The target is a bacterial DUF7678 domain-containing protein.

Target sequence: MPEHTITTDCVWRNWLGGTVDSLPFAAKICDINSPDGIDNGRVLKLFLYTEDGEQELAAYERGWSIYPTGKQEASMDALIAYCATLPPADDWHIQAGGENPTLC

Starting nanobody, numbered sequentially along its chain: QVQLVETGGGLVQPGGSLRLSCTASGFNIRNAQMNWVRQAPGKGLEWLSGIIAVMEPIYYADSVKGRFTISRDNAKNTLYLQMNSLQPDDTAVYFCAKTRGRWNGNPGDLGDMDYWGQGTQVTVSS

Structure prediction before any mutation:
């Protein structure tokens, strides 16, 4: 099975930030599935970047404006699946003892 | 080539308002941490406000909170600072600056700002 490494280093409201396979990302995640989300899912907005963070590899905001290819698409798909496993955003802070591990 | 150009400075009476603009080129402003910083005559740099990338967090220094509003227009690649209730001690050169990276967790860290505009002079005097 392909393995993907997802880290999180920024949580703000219903936004999650971190890396997937060393690629920086930011994702706005709804607590439930939404017709506005990617594939009617929980990810309402998604941005994936080059490793240096300077260029967009994927951009979803009410539709795709940049769609990734190759290995980057696989990384993005893993990220979307991971986001769907998360509890509601209010519960993200509870796991960290009441404070975010990193504030934006 | 990254470039930041501030406009909108000038002379204004106490209690007045100004809106500063910072037009960016060489990168998409929606993907950057953007900041306003000022330098009053004979003083050091003072961070005023910042906006984080595609997320929405906005931060203000206590000295300007409630009077200044940072915003951006991603379609015009432009950052704004709306300044209200201006007083003589707001007289300064105002800079916009881009923070290195996407987020670094410490709003107002001047050392992480890798690109700066030339600045625009704001003078508050009767």
């Amino acid at each position: 099975m392909p393995e993907h490494t997802i880290t999180t280093d920024c949580v703000w409201r219903n936004w999650l930030g971190g890396t997937v396979d060393s690629l920086p990302f930011a994702a706005k995640i709804c607590d439930i599935n939404s017709p506005d989300g990617i594939d009617n899912g929980r990810v309402l907005k998604l941005f994936l970047y080059t490793e240096d963070g300077e260029q967009e590899l994927a951009a979803y905001e009410r539709g795709w404006s940049i769609y990734p290819t190759g290995k980057q698409e696989a990384s993005m798909d893993a990220l979307i699946a991971y986001c769907a496993t998360l509890p509601p955003a209010d519960d993200w802070h509870i796991q960290a003892g009441g404070e975010n591990p990193t504030l934006c | 080539q990254v470039q930041l150009v501030e406009t909108g400075g000038g002379l204004v009476q106490p209690g007045g308002s100004l809106r500063l603009s910072c037009t960016a080129s060489g990168f998409n402003i929606r993907n950057a941490q953007m900041n306003w910083v000022r330098q009053a005559p004979g003083k050091g740099l003072e961070w005023l406000s910042g906006i984080i990338a595609v997320m929405e967090p906005i931060y203000y220094a206590d000295s300007v909170k409630g009077r200044f509003t940072i915003s951006r227009d991603n379609a015009k690649n432009t950052l704004y600072l709306q300044m209200n209730s201006l007083q003589p001690d707001d007289t300064a050169v105002y800079f916009c600056a881009k923070t290195r990276g996407r987020w670094n967790g410490n709003p107002g860290d001047l050392g992480d700002m890798d690109y700066w505009g030339q600045g625009t002079q704001v003078t508050v005097s009767s």

All structures and effects on binding described here come from computation, not from experiments.

## Round 1: N31Y

The binder's N31, in CDR1, hydrogen-bonds to target Y49 and E56 and rests against both. With tyrosine in its place, computed binding goes down, and the starting design remains the parent. The variant cannot be placed reliably on the target, but a large ring may fit poorly where a small amide served two partners.

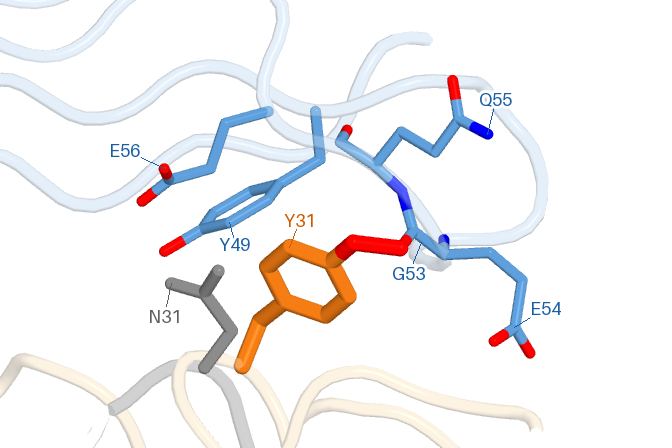
N31Y near target Y49 and E56, with the old side chain gray, the new one orange and target residues blue. Dashes in these pictures mark polar contacts in a single prediction; a bond that most other predictions lack is treated as absent in the text.

## Round 2: I52T

In CDR2, I52 lies against C104, the target's last residue. Threonine lowers computed binding and is dropped. No dependable binding geometry emerges, so the loss of nonpolar contact is only a possible explanation.

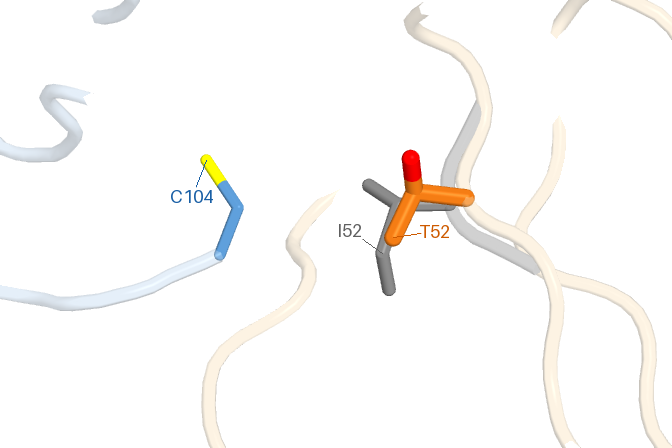
I52T near target C104, with the variant laid onto the parent's pose.

## Round 3: E56D and P57K

The CDR2 neighbors E56 and P57 both touch target W12. When they change together, computed binding goes up, and this variant becomes the parent.

The binder's D56 makes no lasting contact, while K57 keeps the contact with W12 and adds a hydrogen bond to the target backbone at C104. Binder M55 now reaches W12 too. The new bond or the release of proline's backbone constraint may help, though this round cannot separate the two mutations.

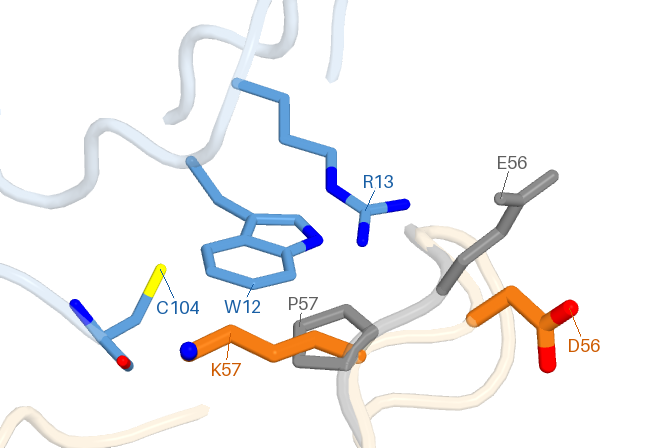
E56D and P57K beside target W12, R13 and C104.

## Round 4: N31K and V54L

In this parent, N31 hydrogen-bonds to target Y49 and touches target E56, while V54 sits among target W15, A26 and F47. Computed binding falls with the double mutation, so neither change is kept.

K31 forms a salt bridge with target E56 but lets go of Y49, and binder R30 loses its own bridge to that glutamate. L54 no longer touches target A26, nor binder M55 target W12. The pair appears to trade one salt bridge for another while giving up packing.

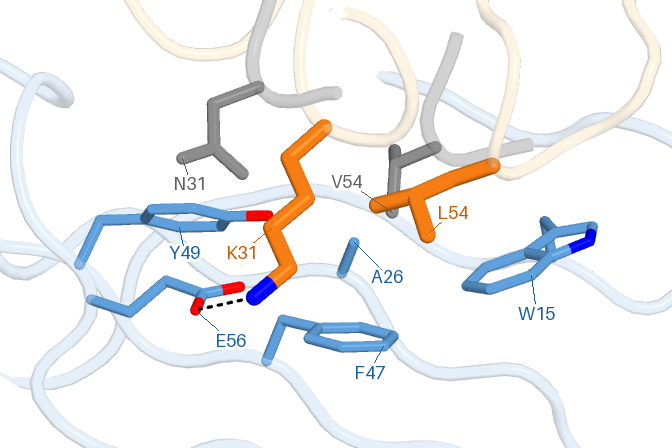
N31K and V54L with target W15, A26, F47, Y49 and E56.

## Round 5: M55I

M55 of CDR2 nestles against target C10, W12 and W15. Isoleucine sends computed binding sharply down, and methionine stays. I55 touches both tryptophans and target C104 but misses C10, suggesting that this site needs the reach of a flexible, unbranched chain.

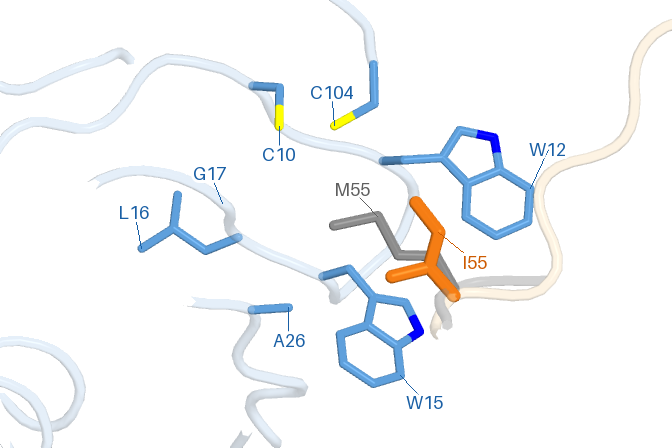
M55I among target C10, W12, W15 and C104.

## Round 6: K57A and D109N

The binder's K57 lies on target W12 and bonds to the backbone of C104, whereas D109, in CDR3, has no persistent target contact. Computed binding is essentially unchanged, and the parent is retained. A57 still touches W12 but lacks the hydrogen bond. Unless D109N compensates, that bond seems dispensable.

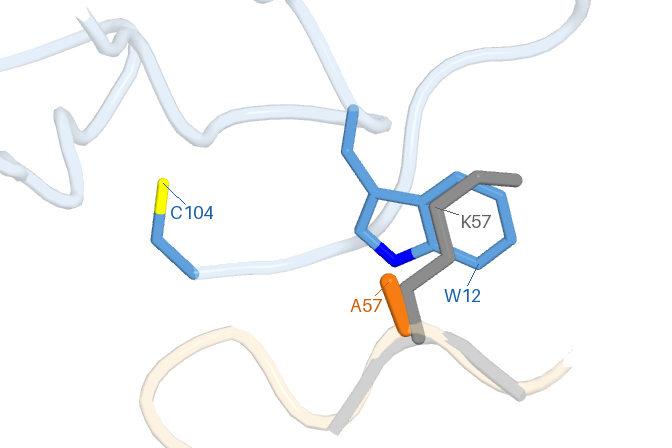
K57A beside target W12 and C104.

## Round 7: K57Y and W103N

This round replaces K57, the partner of target W12 and C104, along with W103 of CDR3, which hydrogen-bonds to target D9 and covers C10, G17 and A26. Computed binding drops steeply, and both mutations are discarded.

The modelled complex is too uncertain to give contacts. Losing the broad indole ring is a plausible cause, but the tyrosine may contribute.

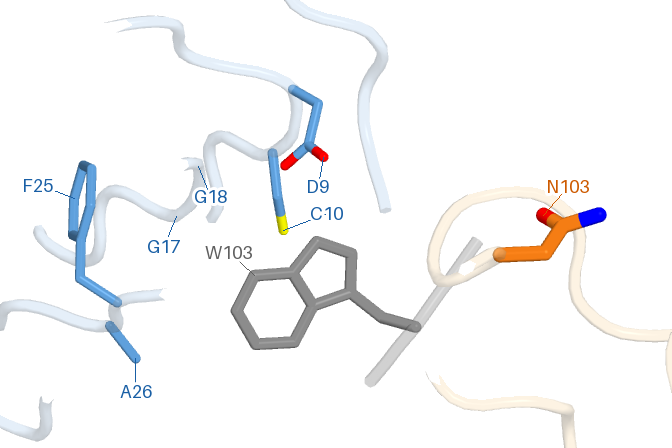
W103N near target D9, C10, G17 and A26, with the variant laid onto the parent's pose.

## Round 8: Y59F

Y59, in CDR2, only grazes target C104 in this parent. Removing its hydroxyl leaves computed binding about level, and tyrosine is kept. F59 has no stable target contact, so there was probably little to lose here.

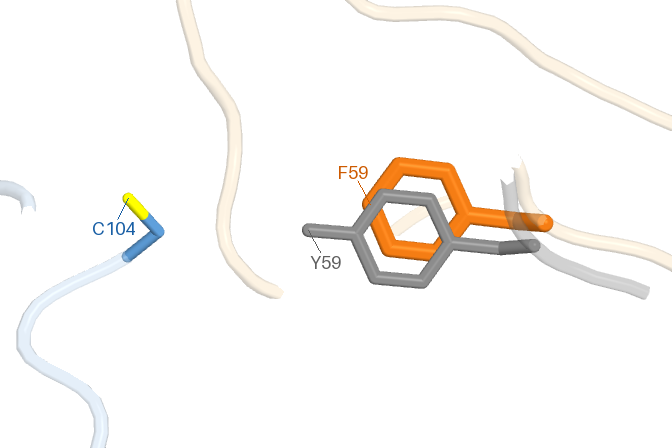
Y59F near target C104.

## Round 9: R102L

R102 of CDR3 leans on target Y49 and hydrogen-bonds to the backbone of target G53. Leucine raises computed binding and is carried forward. L102 gives up the hydrogen bond but touches both P24 and Y49 on the target. A compact nonpolar side chain likely suits these two rings better than a charged one that is costly to remove from water.

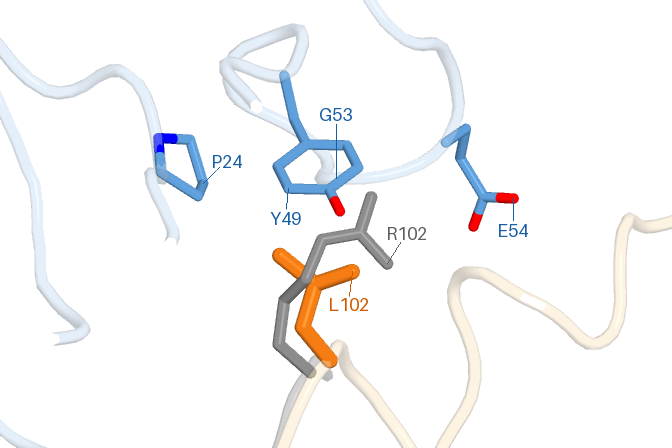
R102L with target P24, Y49, G53 and E54.

## Round 10: W103S and G105Y

Within CDR3, W103 bonds to target D9 and spans C10, G17 and A26, while G105 just brushes target L103 and C104. Computed binding goes far down, leaving the parent in place.

The binder shifts, with S103 scarcely reaching D9 and Y105 settling against it. Binder V54 loses target A26, L102 loses P24, and Y59 loses a hydrogen bond that this parent makes to the C104 backbone. A ring at 105 apparently cannot stand in for the one at 103, and it may itself be disruptive.

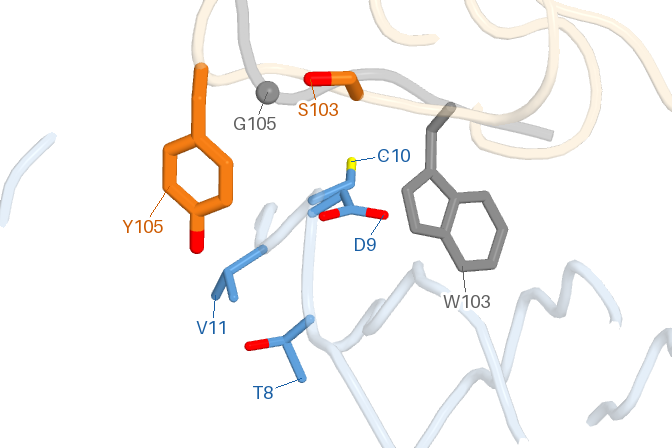
W103S and G105Y near target T8, D9, C10 and V11, with the parent laid onto the new pose.

## Round 11: Q33R

Q33, in CDR1, has no consistent contact with the target. With arginine here, computed binding goes up, giving a new parent.

R33 has no consistent contact either, but other binder residues change theirs. K98 gains a salt bridge to target E54, Y59 settles against target C104, and W103 moves its hydrogen bond from target D9 to the G18 backbone, while L102 loses target P24. The benefit seems indirect, and the contacts do not show how it arises.

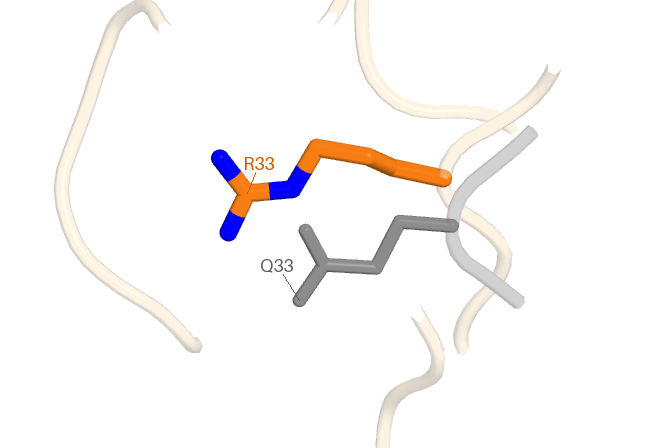
Q33R, with no target residue close enough to be drawn.

## Round 12: K57P

Binder K57 now touches target W12 and C104 and bonds to the latter's backbone. Restoring the original proline brings computed binding down a long way, so lysine stays.

P57 touches both residues without the hydrogen bond, and contacts gained by binder N31, I52 and V54 do not make up the difference. Since alanine also lacked that bond in round 6, proline's rigidity may be the greater problem.

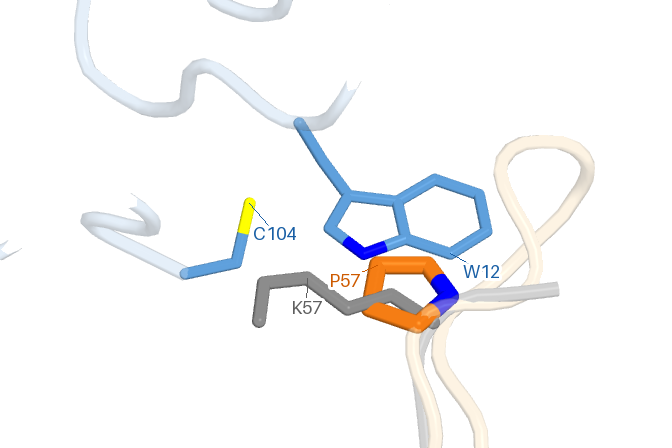
K57P beside target W12 and C104.

## Round 13: V54Y

In the current parent, V54 of CDR2 rests on target F47. Tyrosine causes a large fall in computed binding and is rejected. The variant's placement is unreliable, though a bulky ring with a polar tip could plausibly crowd this nonpolar site.

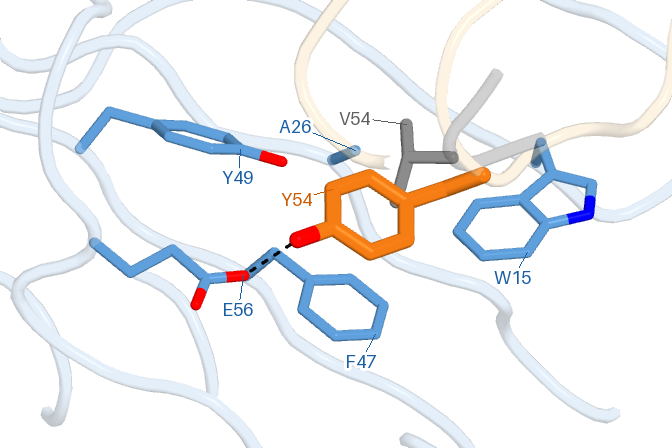
V54Y with target W15, A26, F47, Y49 and E56.

## Round 14: V54W and G101K

Binder V54 contacts target F47, and G101 of CDR3 lightly touches target D52 and E54. Computed binding plunges when both are replaced, and the parent stands.

W54 reaches target W15, A26 and F47, and binder I52, M55 and N104 gain contacts, but K101 finds no steady partner despite the nearby acids. The added contacts do not explain the loss, which might reflect crowding at 54 or reduced loop flexibility at 101.

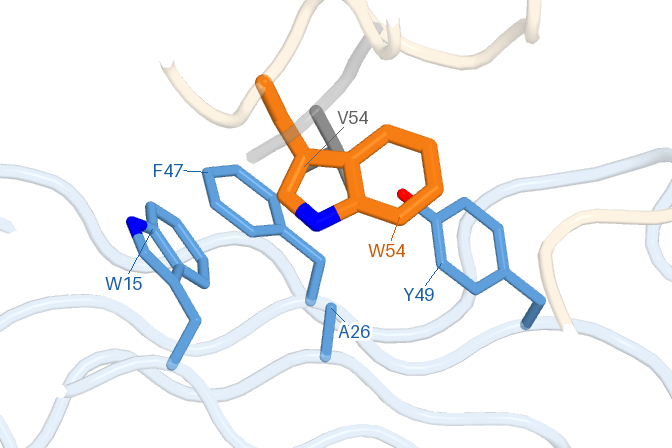
V54W among target W15, A26, F47 and Y49.

## Round 15: V54A

Here the binder's valine on target F47 is trimmed to alanine. Computed binding goes down markedly, and valine is retained.

A54 still touches F47, but binder Y59 loses its packing against target C104, and W103 loses its contact with target D9 and its bond to G18. Gains at binder N31 and L102 do not offset this. Together with the larger replacements, the result suggests a site closely matched to valine's size.

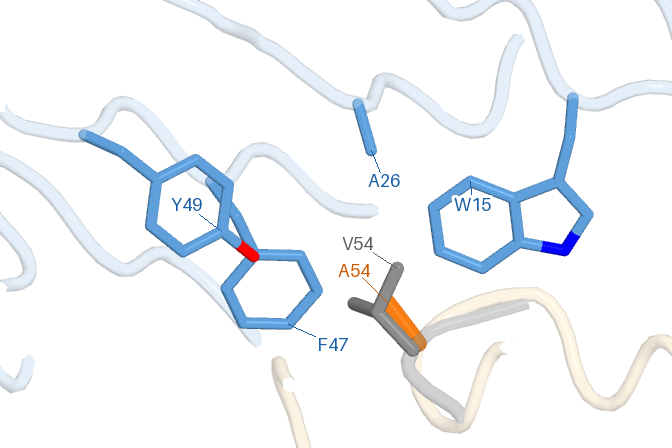
V54A among target W15, A26, F47 and Y49.

## Round 16: D56F and Y59F

In CDR2, D56 skims target W12, while Y59 now both touches target C104 and bonds to its backbone. The two phenylalanines push computed binding far down, and neither is kept.

F56 hardly touches W12, and F59 keeps the contact but loses the bond. Y59F alone was neutral in round 8, so either the hydroxyl matters more in this parent, or a poorly buried ring at 56 is costly, or both.

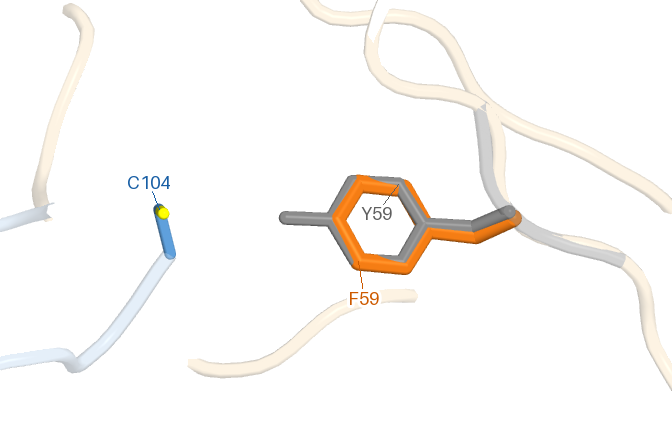
Y59F beside target C104.

## Round 17: K57I

Isoleucine replaces the binder lysine that lies against target W12 and C104 and bonds to the C104 backbone. Computed binding declines, and the parent is unchanged.

I57 keeps both contacts without the bond, while binder M55 exchanges target W12 for A26. Given that alanine appeared tolerable, the branched side chain may be disturbing the packing of the loop.

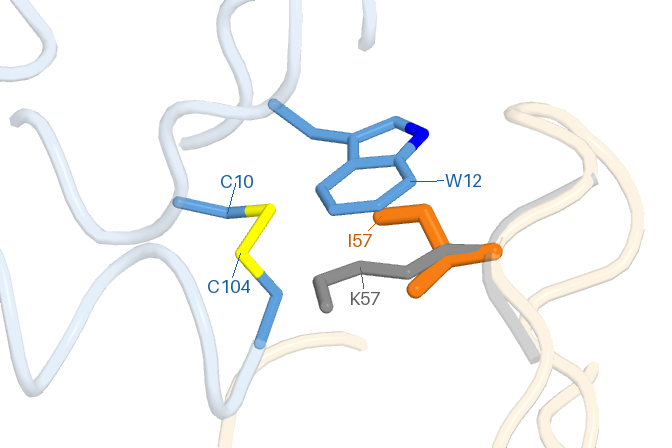
K57I with target C10, W12 and C104.

## The resulting design

The best design is the parent from round 11, which carries Q33R, E56D, P57K and R102L. Its computed binding is far above that of the start, and its interface is predicted with confidence.

Final sequence: QVQLVETGGGLVQPGGSLRLSCTASGFNIRNARMNWVRQAPGKGLEWLSGIIAVMDKIYYADSVKGRFTISRDNAKNTLYLQMNSLQPDDTAVYFCAKTRGLWNGNPGDLGDMDYWGQGTQVTVSS

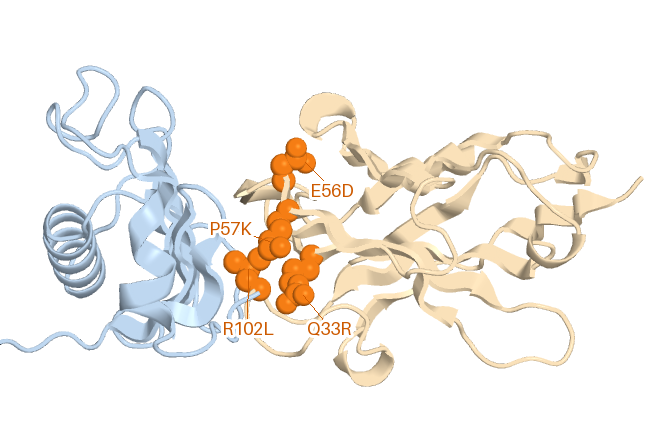
The final complex, with the target pale blue, the binder pale orange and the side chains that differ from the start as orange spheres.

## What this target wants

The predictions favor a closely fitted nonpolar core on the binder: valine at 54 against target F47, flexible methionine at 55 across target C10, W12 and W15, and leucine at 102 on target Y49. They also appear to favor tryptophan at 103, lying over target G17, G18 and A26 and bonding to the backbone at G18 and F25, although it was only replaced alongside other mutations.

Around this core, the favored design holds target C104 through K57 and Y59, and places the small, polar N31 against target Y49 and E56. Positive charges meet the target's acids, with binder R30 bridging to E56 and E61, and binder K98 to E54. Arginine at 33 improves predicted binding without a steady contact of its own.

The predictions argue against enlarging or shrinking binder residue 54, and against isoleucine at 55, proline or isoleucine at 57, tyrosine at 31 and threonine at 52. Fit appears to matter more than added contacts, since several variants touch new target residues while their computed binding goes down.